# Fitting a helical minibinder to a patch of exposed loops

How does a helical binder grip a surface made of loops? The target is a DNA-binding protein from Enterococcaceae, possibly a single domain of it, and the site mixes tryptophans, prolines and aliphatic side chains with polar groups. A binder has to cover the greasy parts without stranding the polar ones away from water.

Target sequence: MKLTKDEDLETEWTNKKGLMKRYEHLNINTLSHWLMEMRRSKDFRKYVINPTPKLVWININGFHEFLKYKQRTNYR

Starting design, an 84-residue minibinder: SNDDETEEERLERLLSTTIDDIEGMFLLLNIFNITSPDGIRTRNSLKQLKKDIERDGIKGIYKKKKEAYKLGDVVEALIEKKRQ

Here is the predicted structure of the unmutated complex.
Amino acid sequence: MKLTKDEDLETEWTNKKGLMKRYEHLNINTLSHWLMEMRRSKDFRKYVINPTPKLVWININGFHEFLKYKQRTNYR
Amino acid sequence: SNDDETEEERLERLLSTTIDDIEGMFLLLNIFNITSPDGIRTRNSLKQLKKDIERDGIKGIYKKKKEAYKLGDVVEALIEKKRQ
């Protein structure tokens, strides 16, 4: 049985630069604030691994779900 | 809460966060499937550092946090090498 690429992609991780390339209007100040919010959340902290200031990796699907959550709570 | 925290309580929090940071480094090495000899050496260094923290408690925790950060730099380099 062959695993589908979409299911495997749910585990893909990138850094802050990678996220800003994926989301062209996302600036570093907004991203840093949102990553802090994600780390404080029981629902989203698993998608951010930040053991040192330089070692910051974010689950791409988890970040996408966070953006959907932000839109829902902002009515936008 | 944290506004009345003693120095010992602050150091225990630092100890707890340092352990969490080490666990995050193990997790990243696993996520990126880092199995090279340098990766194995780094995992062993992380294991020993964790053991040292568990043995010593808050004694020398600032030095051990600095050691964890140096290992974090190694982890970052290994991940970047793997992604190329």

All structures and binding changes here come from computer prediction, not laboratory measurement.

The binder's first helix sets Asp21 and Met25 against target Pro51, Leu27 against Ile49, and Ile31 and Phe32 against Trp13. Phe32 also reaches Trp57, while Leu28 touches Ile49, Pro51, Leu55 and Trp57. From the binder's third helix, Tyr69 meets target Thr52 and Pro53, Val75 and Glu76 meet Leu55, and Ile79 and Arg83 lie against Trp57. Glu76 also hydrogen-bonds to Trp57.

Mutations always refer to the binder. Each variant is built from, and compared with, the best design so far, called the incumbent.

## D21E/L28F/I31M/R83A

What follows from changing three first-helix residues and shortening Arg83? The variant is expected to be a much weaker binder, with no reliable placement on the target. Leu28 ordinarily fits among four target side chains, where a rigid phenyl ring may be too bulky, and alanine lacks arginine's reach toward target Trp57. The four mutations cannot be judged separately.

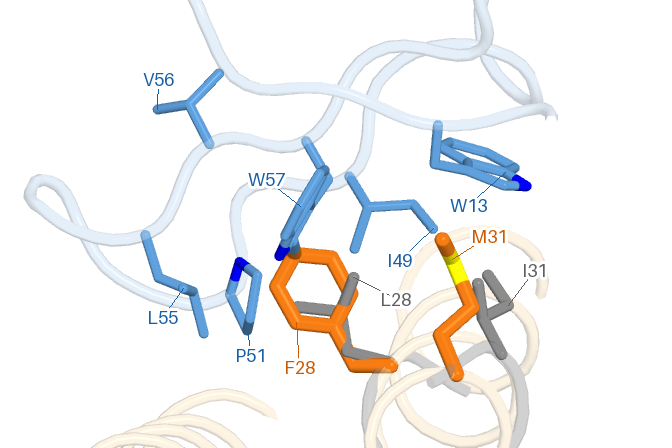
L28F and I31M near target Trp13, Ile49, Pro51, Leu55 and Trp57, with old side chains gray, new ones orange and target residues blue. Throughout, dashed lines are the polar contacts of just the one model drawn; some don't hold up in repeat predictions, and the text doesn't count them.

## L28R/I79T

How do polar residues fare at positions 28 and 79? They are predicted to weaken binding greatly, and the complex has no dependable pose. Both original side chains cover target Trp57. Arginine probably brings an unpaired charge into a greasy cluster, while threonine offers less nonpolar surface than isoleucine.

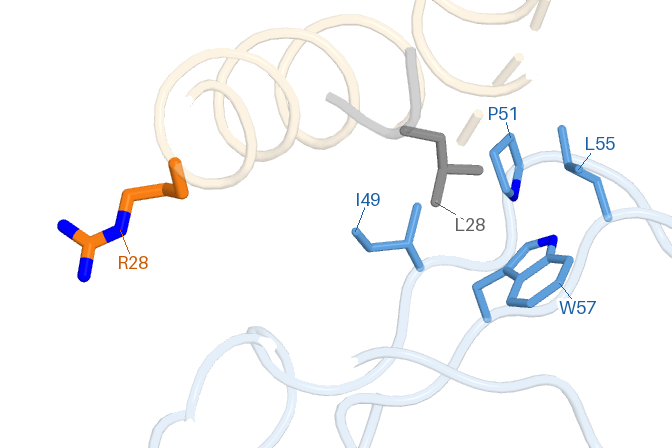
L28R, overlaid on the earlier design's pose, with target Ile49, Pro51, Leu55 and Trp57.

## D3P/E80Q

What about a proline near the N-terminus and an amide in the third helix? This variant is a better predicted binder and becomes the incumbent. Loop position 3 makes no lasting target contact, and Gln80 grazes target Asn15 and Trp57 just as glutamate does. Removing a charge at the rim may help, but the contacts do not explain the gain.

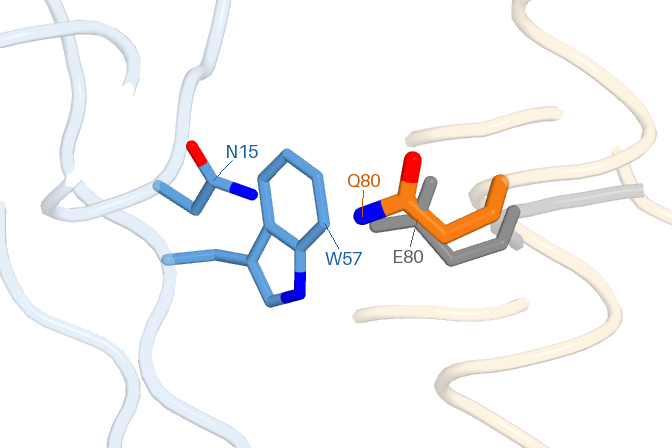
E80Q beside target Asn15 and Trp57.

## L28I/Q80M

How does the design respond to leucine's isomer at 28 and methionine at 80? The pair is predicted to weaken binding sharply. Yet Ile28 keeps all four target partners, and Met80 rests on Trp57, which glutamine only brushes. Isoleucine branches closer to the backbone and may fit less well, though methionine could be responsible. Keeping the same neighbors does not guarantee the same fit.

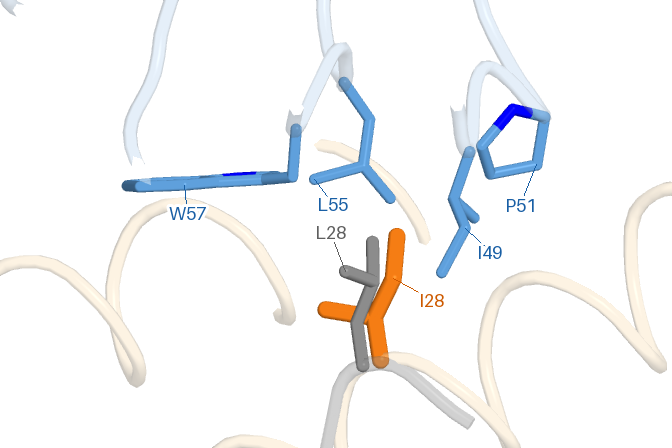
L28I among target Ile49, Pro51, Leu55 and Trp57.

## E76Q/R83E

What happens when one third-helix charge is removed and another reversed? The result is a far poorer predicted binder. Gln76 keeps the contact with target Leu55 and the hydrogen bond to Trp57, and adds a bond to the Lys54 backbone. Glu83, however, loses arginine's contact with Trp57. That loss may matter, as may the charge at 76, since glutamate is the stronger hydrogen-bond acceptor.

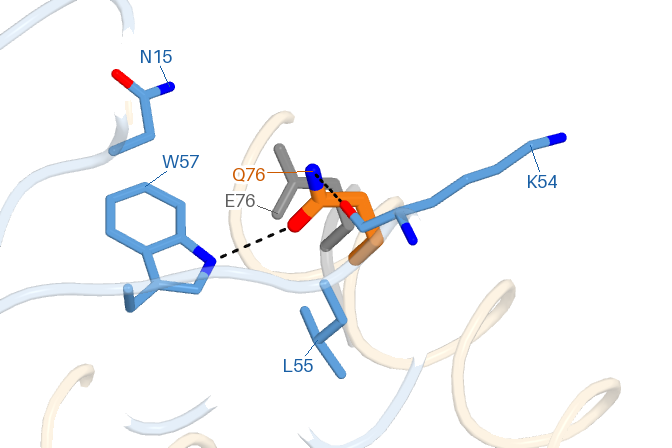
E76Q with target Asn15, Lys54, Leu55 and Trp57.

## D21K/I31D/G72F/E76Y

How do two charge changes combine with two new aromatic rings? The variant is expected to be a much weaker binder and finds no convincing position. Aspartate puts a charge where Ile31 covers target Trp13. Gly72 skims target Thr52 and Leu55, so phenylalanine may not have room, and tyrosine at 76 removes the carboxylate that bonds to Trp57. Any of these could contribute.

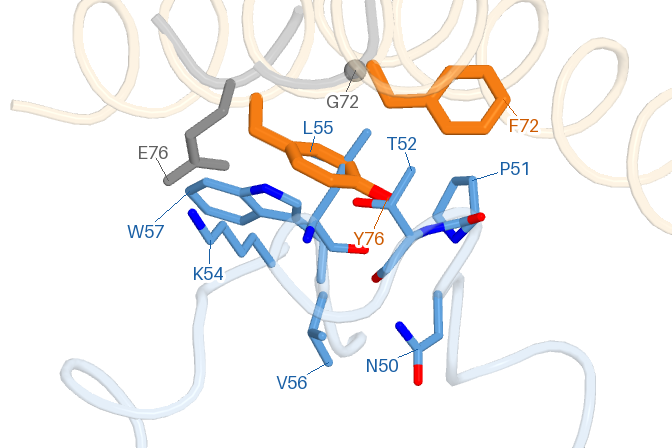
E76Y and G72F, overlaid on the earlier design's pose, near target Thr52, Lys54, Leu55 and Trp57.

## E76F/R83V

What if positions 76 and 83 both become hydrophobic? This is predicted to weaken binding substantially. Phe76 lies against target Lys54 and Leu55 but cannot hydrogen-bond to Trp57, and Val83 has no persistent contact. Binder Phe32 also loses touch with target Trp13. The added hydrophobicity apparently does not repay the lost interactions with the tryptophans.

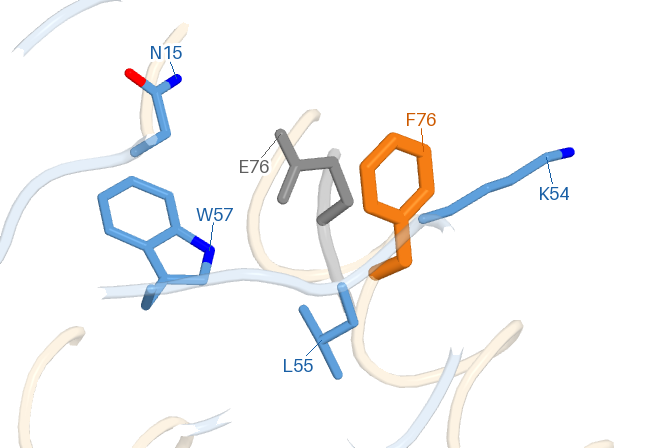
E76F near target Asn15, Lys54, Leu55 and Trp57.

## R10A

What does alanine do early in the first helix? It is predicted to strengthen binding, and R10A joins the incumbent. Neither arginine nor alanine holds a contact with the target here, so the benefit is presumably indirect, perhaps through alanine's preference for helices or the altered charge. In this incumbent, binder Glu76 also leans on target Trp57 besides bonding to it.

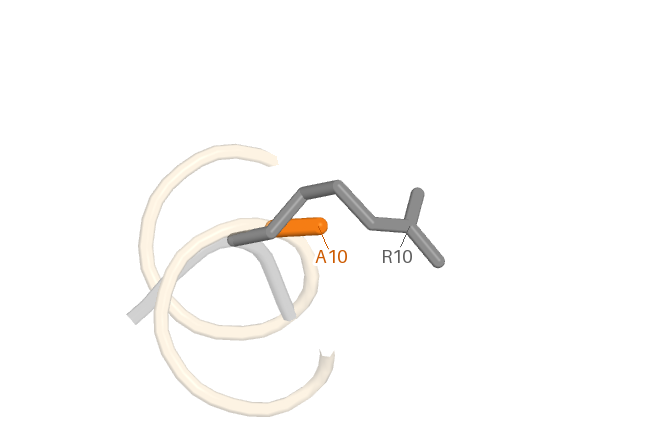
R10A, with no target residue near enough to be drawn.

## D21N/N30D/Q80E/R83M

How do three swaps between acid and amide fare alongside methionine at 83? The variant is a poorer predicted binder. Asn21 stays on target Pro51 and gains a hydrogen bond to its backbone. Position 30 remains off the interface, and Glu80 still only skirts target Asn15 and Trp57. Met83 merely brushes the two tryptophans, and binder Glu76 no longer leans on Trp57. Thinner coverage of that ring may outweigh the new bond.

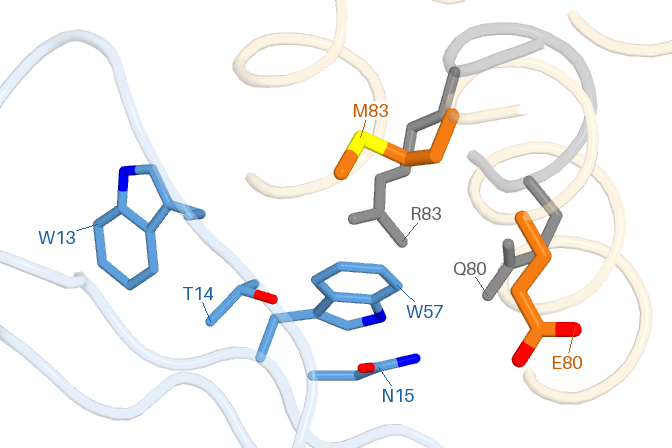
R83M and Q80E near target Trp13, Thr14, Asn15 and Trp57.

## M25H/R43A/E76A/Q80T

What comes of histidine at 25 and three shorter side chains elsewhere? A much weaker binder is expected, and its placement is uncertain. Alanine cannot reproduce Glu76's hydrogen bond to target Trp57, and histidine is a stiffer, more polar neighbor for Pro51 than methionine. These seem likelier causes than Arg43, in the noncontacting second helix, or peripheral Gln80.

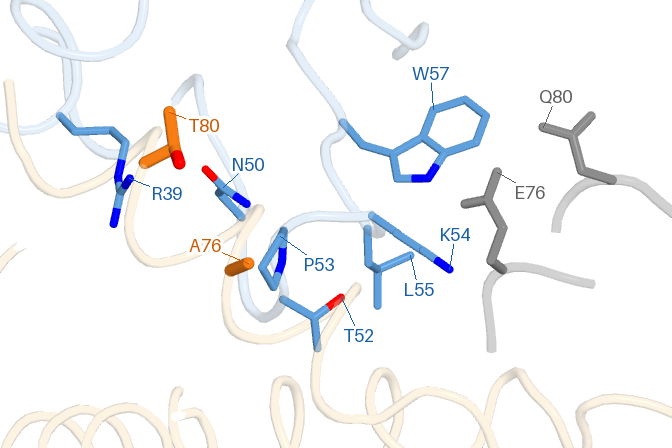
E76A and Q80T, overlaid on the earlier design's pose, with target residues including Lys54, Leu55 and Trp57.

## M25L/L28F/R43Y/R83G

How does phenylalanine at 28 do in different company? This combination is a far poorer predicted binder, with no settled pose. Leucine at 25 keeps a greasy side chain for target Pro51, but the ring at 28 may again crowd its neighbors. Both L28F variants also strip away Arg83, which covers target Trp57, so neither isolates the ring's effect.

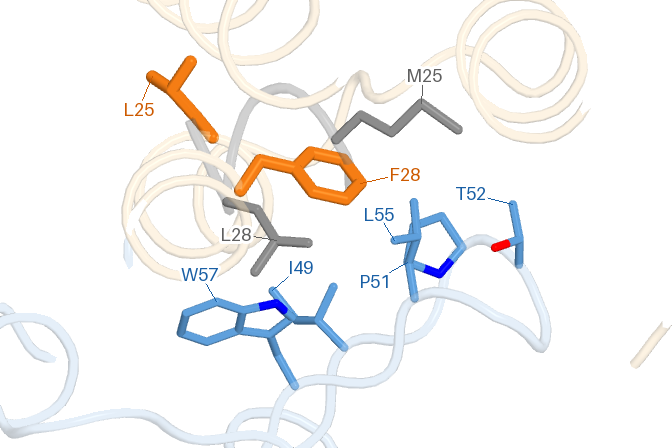
L28F and M25L near target Ile49, Pro51, Thr52, Leu55 and Trp57.

## E8K/D21N/N30D/R83M

What if D21N/N30D/R83M comes with a charge reversal at position 8 and leaves Gln80 alone? The set is predicted to weaken binding. Asn21 again bonds to the backbone of target Pro51, while positions 8 and 30 stay clear of the target. Met83 holds no contact, and Glu76 again stops leaning on target Trp57. The repeated pattern casts suspicion on the three shared mutations without singling one out.

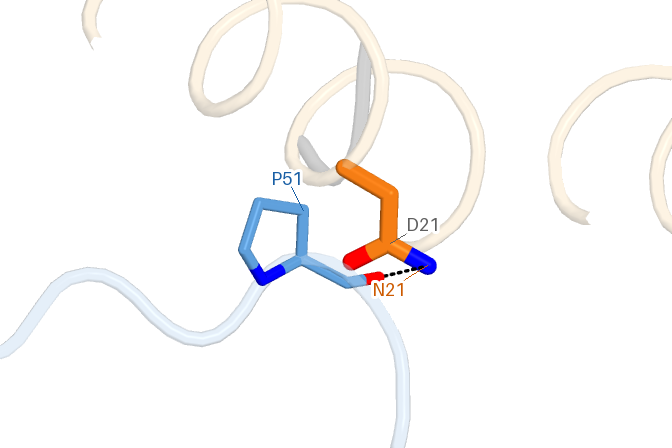
D21N beside target Pro51.

## D21E/F32L/G72D/R83K

How do three conservative swaps fare with aspartate at 72? The variant is expected to be a far weaker binder, and no trustworthy pose emerges. Leucine lacks the broad ring with which Phe32 spans target Trp13 and Trp57, and lysine lacks arginine's flat guanidinium group. Asp72 may also force a charge against target Leu55.

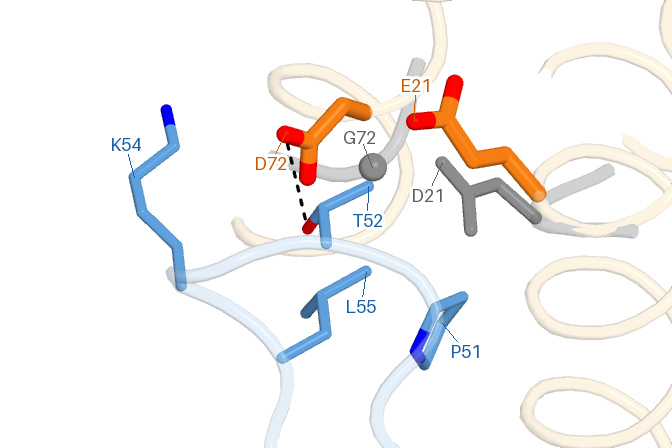
G72D and D21E near target Pro51, Thr52, Lys54 and Leu55.

## L15R

What is the effect of arginine alone at first-helix position 15? It is predicted to weaken binding severely, leaving the binder's position unresolved. Binder Leu15 has no regular target contact, so lost interface packing is not the explanation. The leucine may support the binder's own fold, or the new charge may be unwelcome near the target.

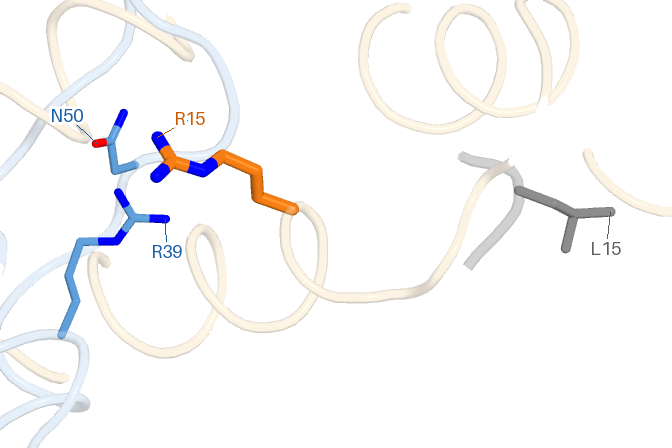
L15R, overlaid on the earlier design's pose, with target Arg39 and Asn50.

## T18V/G24A/K47E/Y62D

What follows from mutations spread across all three helices? The variant is expected to be a stronger binder, and all four pass into the incumbent. Gly24 only grazes target Ile49 and Pro51, whereas Ala24 sits against Pro51. Its methyl group plausibly fills a small gap and steadies the helix. Positions 18, 47 and 62 make no sustained target contact, but they could share the credit through folding or overall charge.

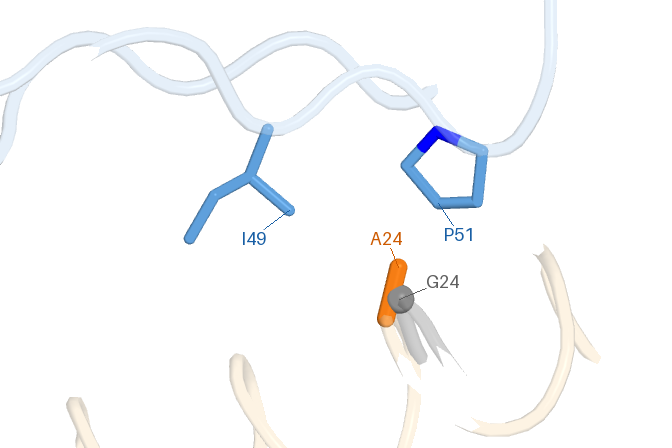
G24A beside target Ile49 and Pro51.

## D21M/A24M

How do methionines at 21 and 24 compare? They make a poorer predicted binder. Met21 stays against target Pro51, and Met24 extends alanine's contact to Ile49 and Asn50 as well. The longer side chain may push the helix out of its best position, or the loss of Asp21 may be the cost. Touching more residues is not enough.

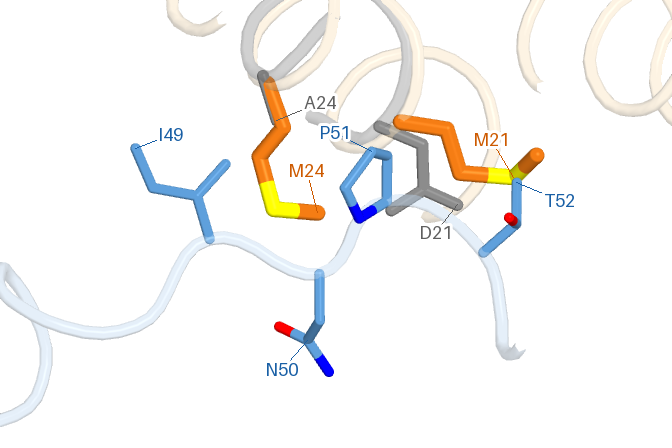
A24M and D21M near target Ile49, Asn50, Pro51 and Thr52.

## D21S/L27M/E76F/R83P

What happens when two first-helix mutations accompany phenylalanine at 76 and proline at 83? Together they are predicted to weaken binding greatly, with no clear docking arrangement. Phe76 cannot supply the hydrogen bond to target Trp57, while proline removes arginine's reach and may distort the helix end. The changes facing target Pro51 and Ile49, at 21 and 27, cannot be assessed apart from these.

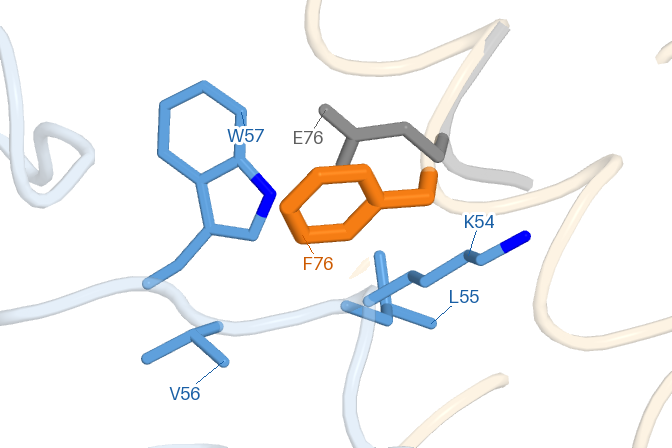
E76F, overlaid on the earlier design's pose, with target Lys54, Leu55, Val56 and Trp57.

## L28P/F32Q

How does the first helix respond to proline and glutamine a turn apart? The variant is a much poorer predicted binder and lacks a credible pose. Proline probably kinks the helix just where Leu28 meets its four target partners. Glutamine, meanwhile, puts a polar amide in place of the ring bridging target Trp13 and Trp57.

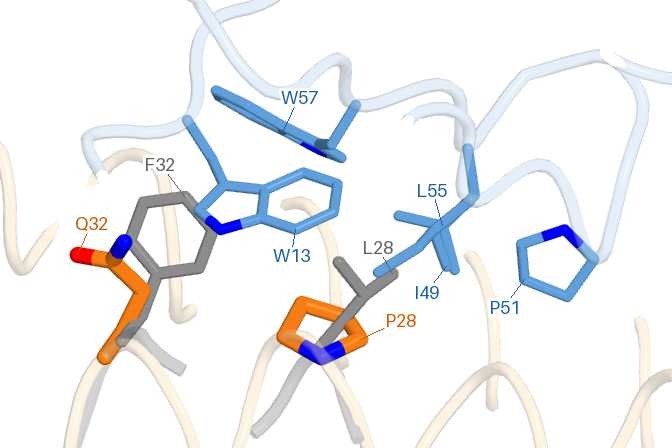
L28P and F32Q, overlaid on the earlier design's pose, with target Trp13, Ile49, Pro51, Leu55 and Trp57.

## D21Q/A24L/M25Y/L27I

What comes of reshaping four neighboring first-helix residues? The result is expected to be a much weaker binder, whose pose is left undetermined. Positions 21, 24 and 25 all face target Pro51, and enlarging them together may overcrowd it. Ile27 also presents a different shape to target Ile49. As with methionine, leucine at 24 may exceed the available space, though neither is tested alone.

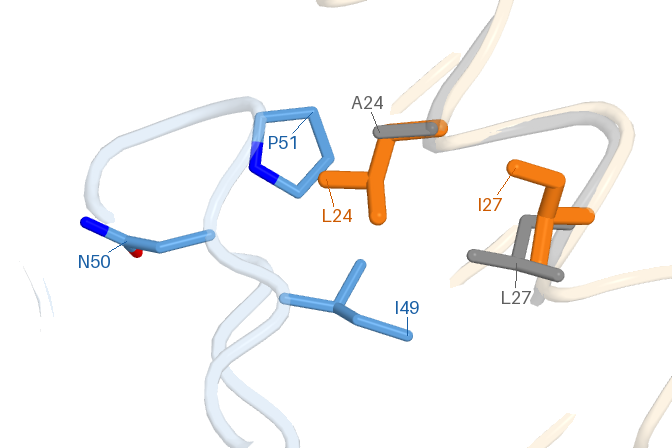
A24L and L27I, overlaid on the earlier design's pose, with target Ile49, Asn50 and Pro51.

## What this target wants from a binder

The best design carries D3P/R10A/T18V/G24A/K47E/Y62D/E80Q. It is a far better predicted binder than the starting design, and its interface is modelled with confidence.

Final sequence: SNPDETEEEALERLLSTVIDDIEAMFLLLNIFNITSPDGIRTRNSLEQLKKDIERDGIKGIDKKKKEAYKLGDVVEALIQKKRQ

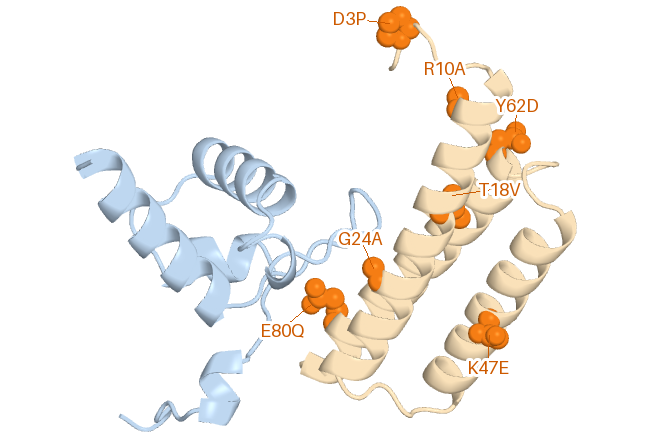
The whole final complex, with the target pale blue, the binder pale orange and side chains that differ from the start shown as orange spheres.

The predictions favor keeping the original hydrophobic core: binder Leu28 among target Ile49, Pro51, Leu55 and Trp57, with Phe32 spanning both tryptophans. Around it, binder Leu27, Ile31, Val75 and Ile79 supply aliphatic cover, and Tyr69 lies over target Thr52 and Pro53. Tyr69 and Val75 are never varied, so their roles rest on the modelled structure alone.

At target Trp57, the predictions favor a hydrogen-bonding glutamate at binder position 76 and a long, flat-ended arginine at 83. At target Pro51, they favor a small alanine at 24, flanked by Asp21 and Met25. These preferences come from combined mutations, so each is tentative.

They argue against charge, proline or altered shape at 28, polar replacements in the hydrophobic core, bulk at 24, bulk or charge at 72, and arginine at 15. Positions off the interface deserve attention too, since single mutations there move predicted binding in both directions. An extra hydrogen bond or contact is no assurance of improvement, particularly when coverage of target Trp57 is lost along the way.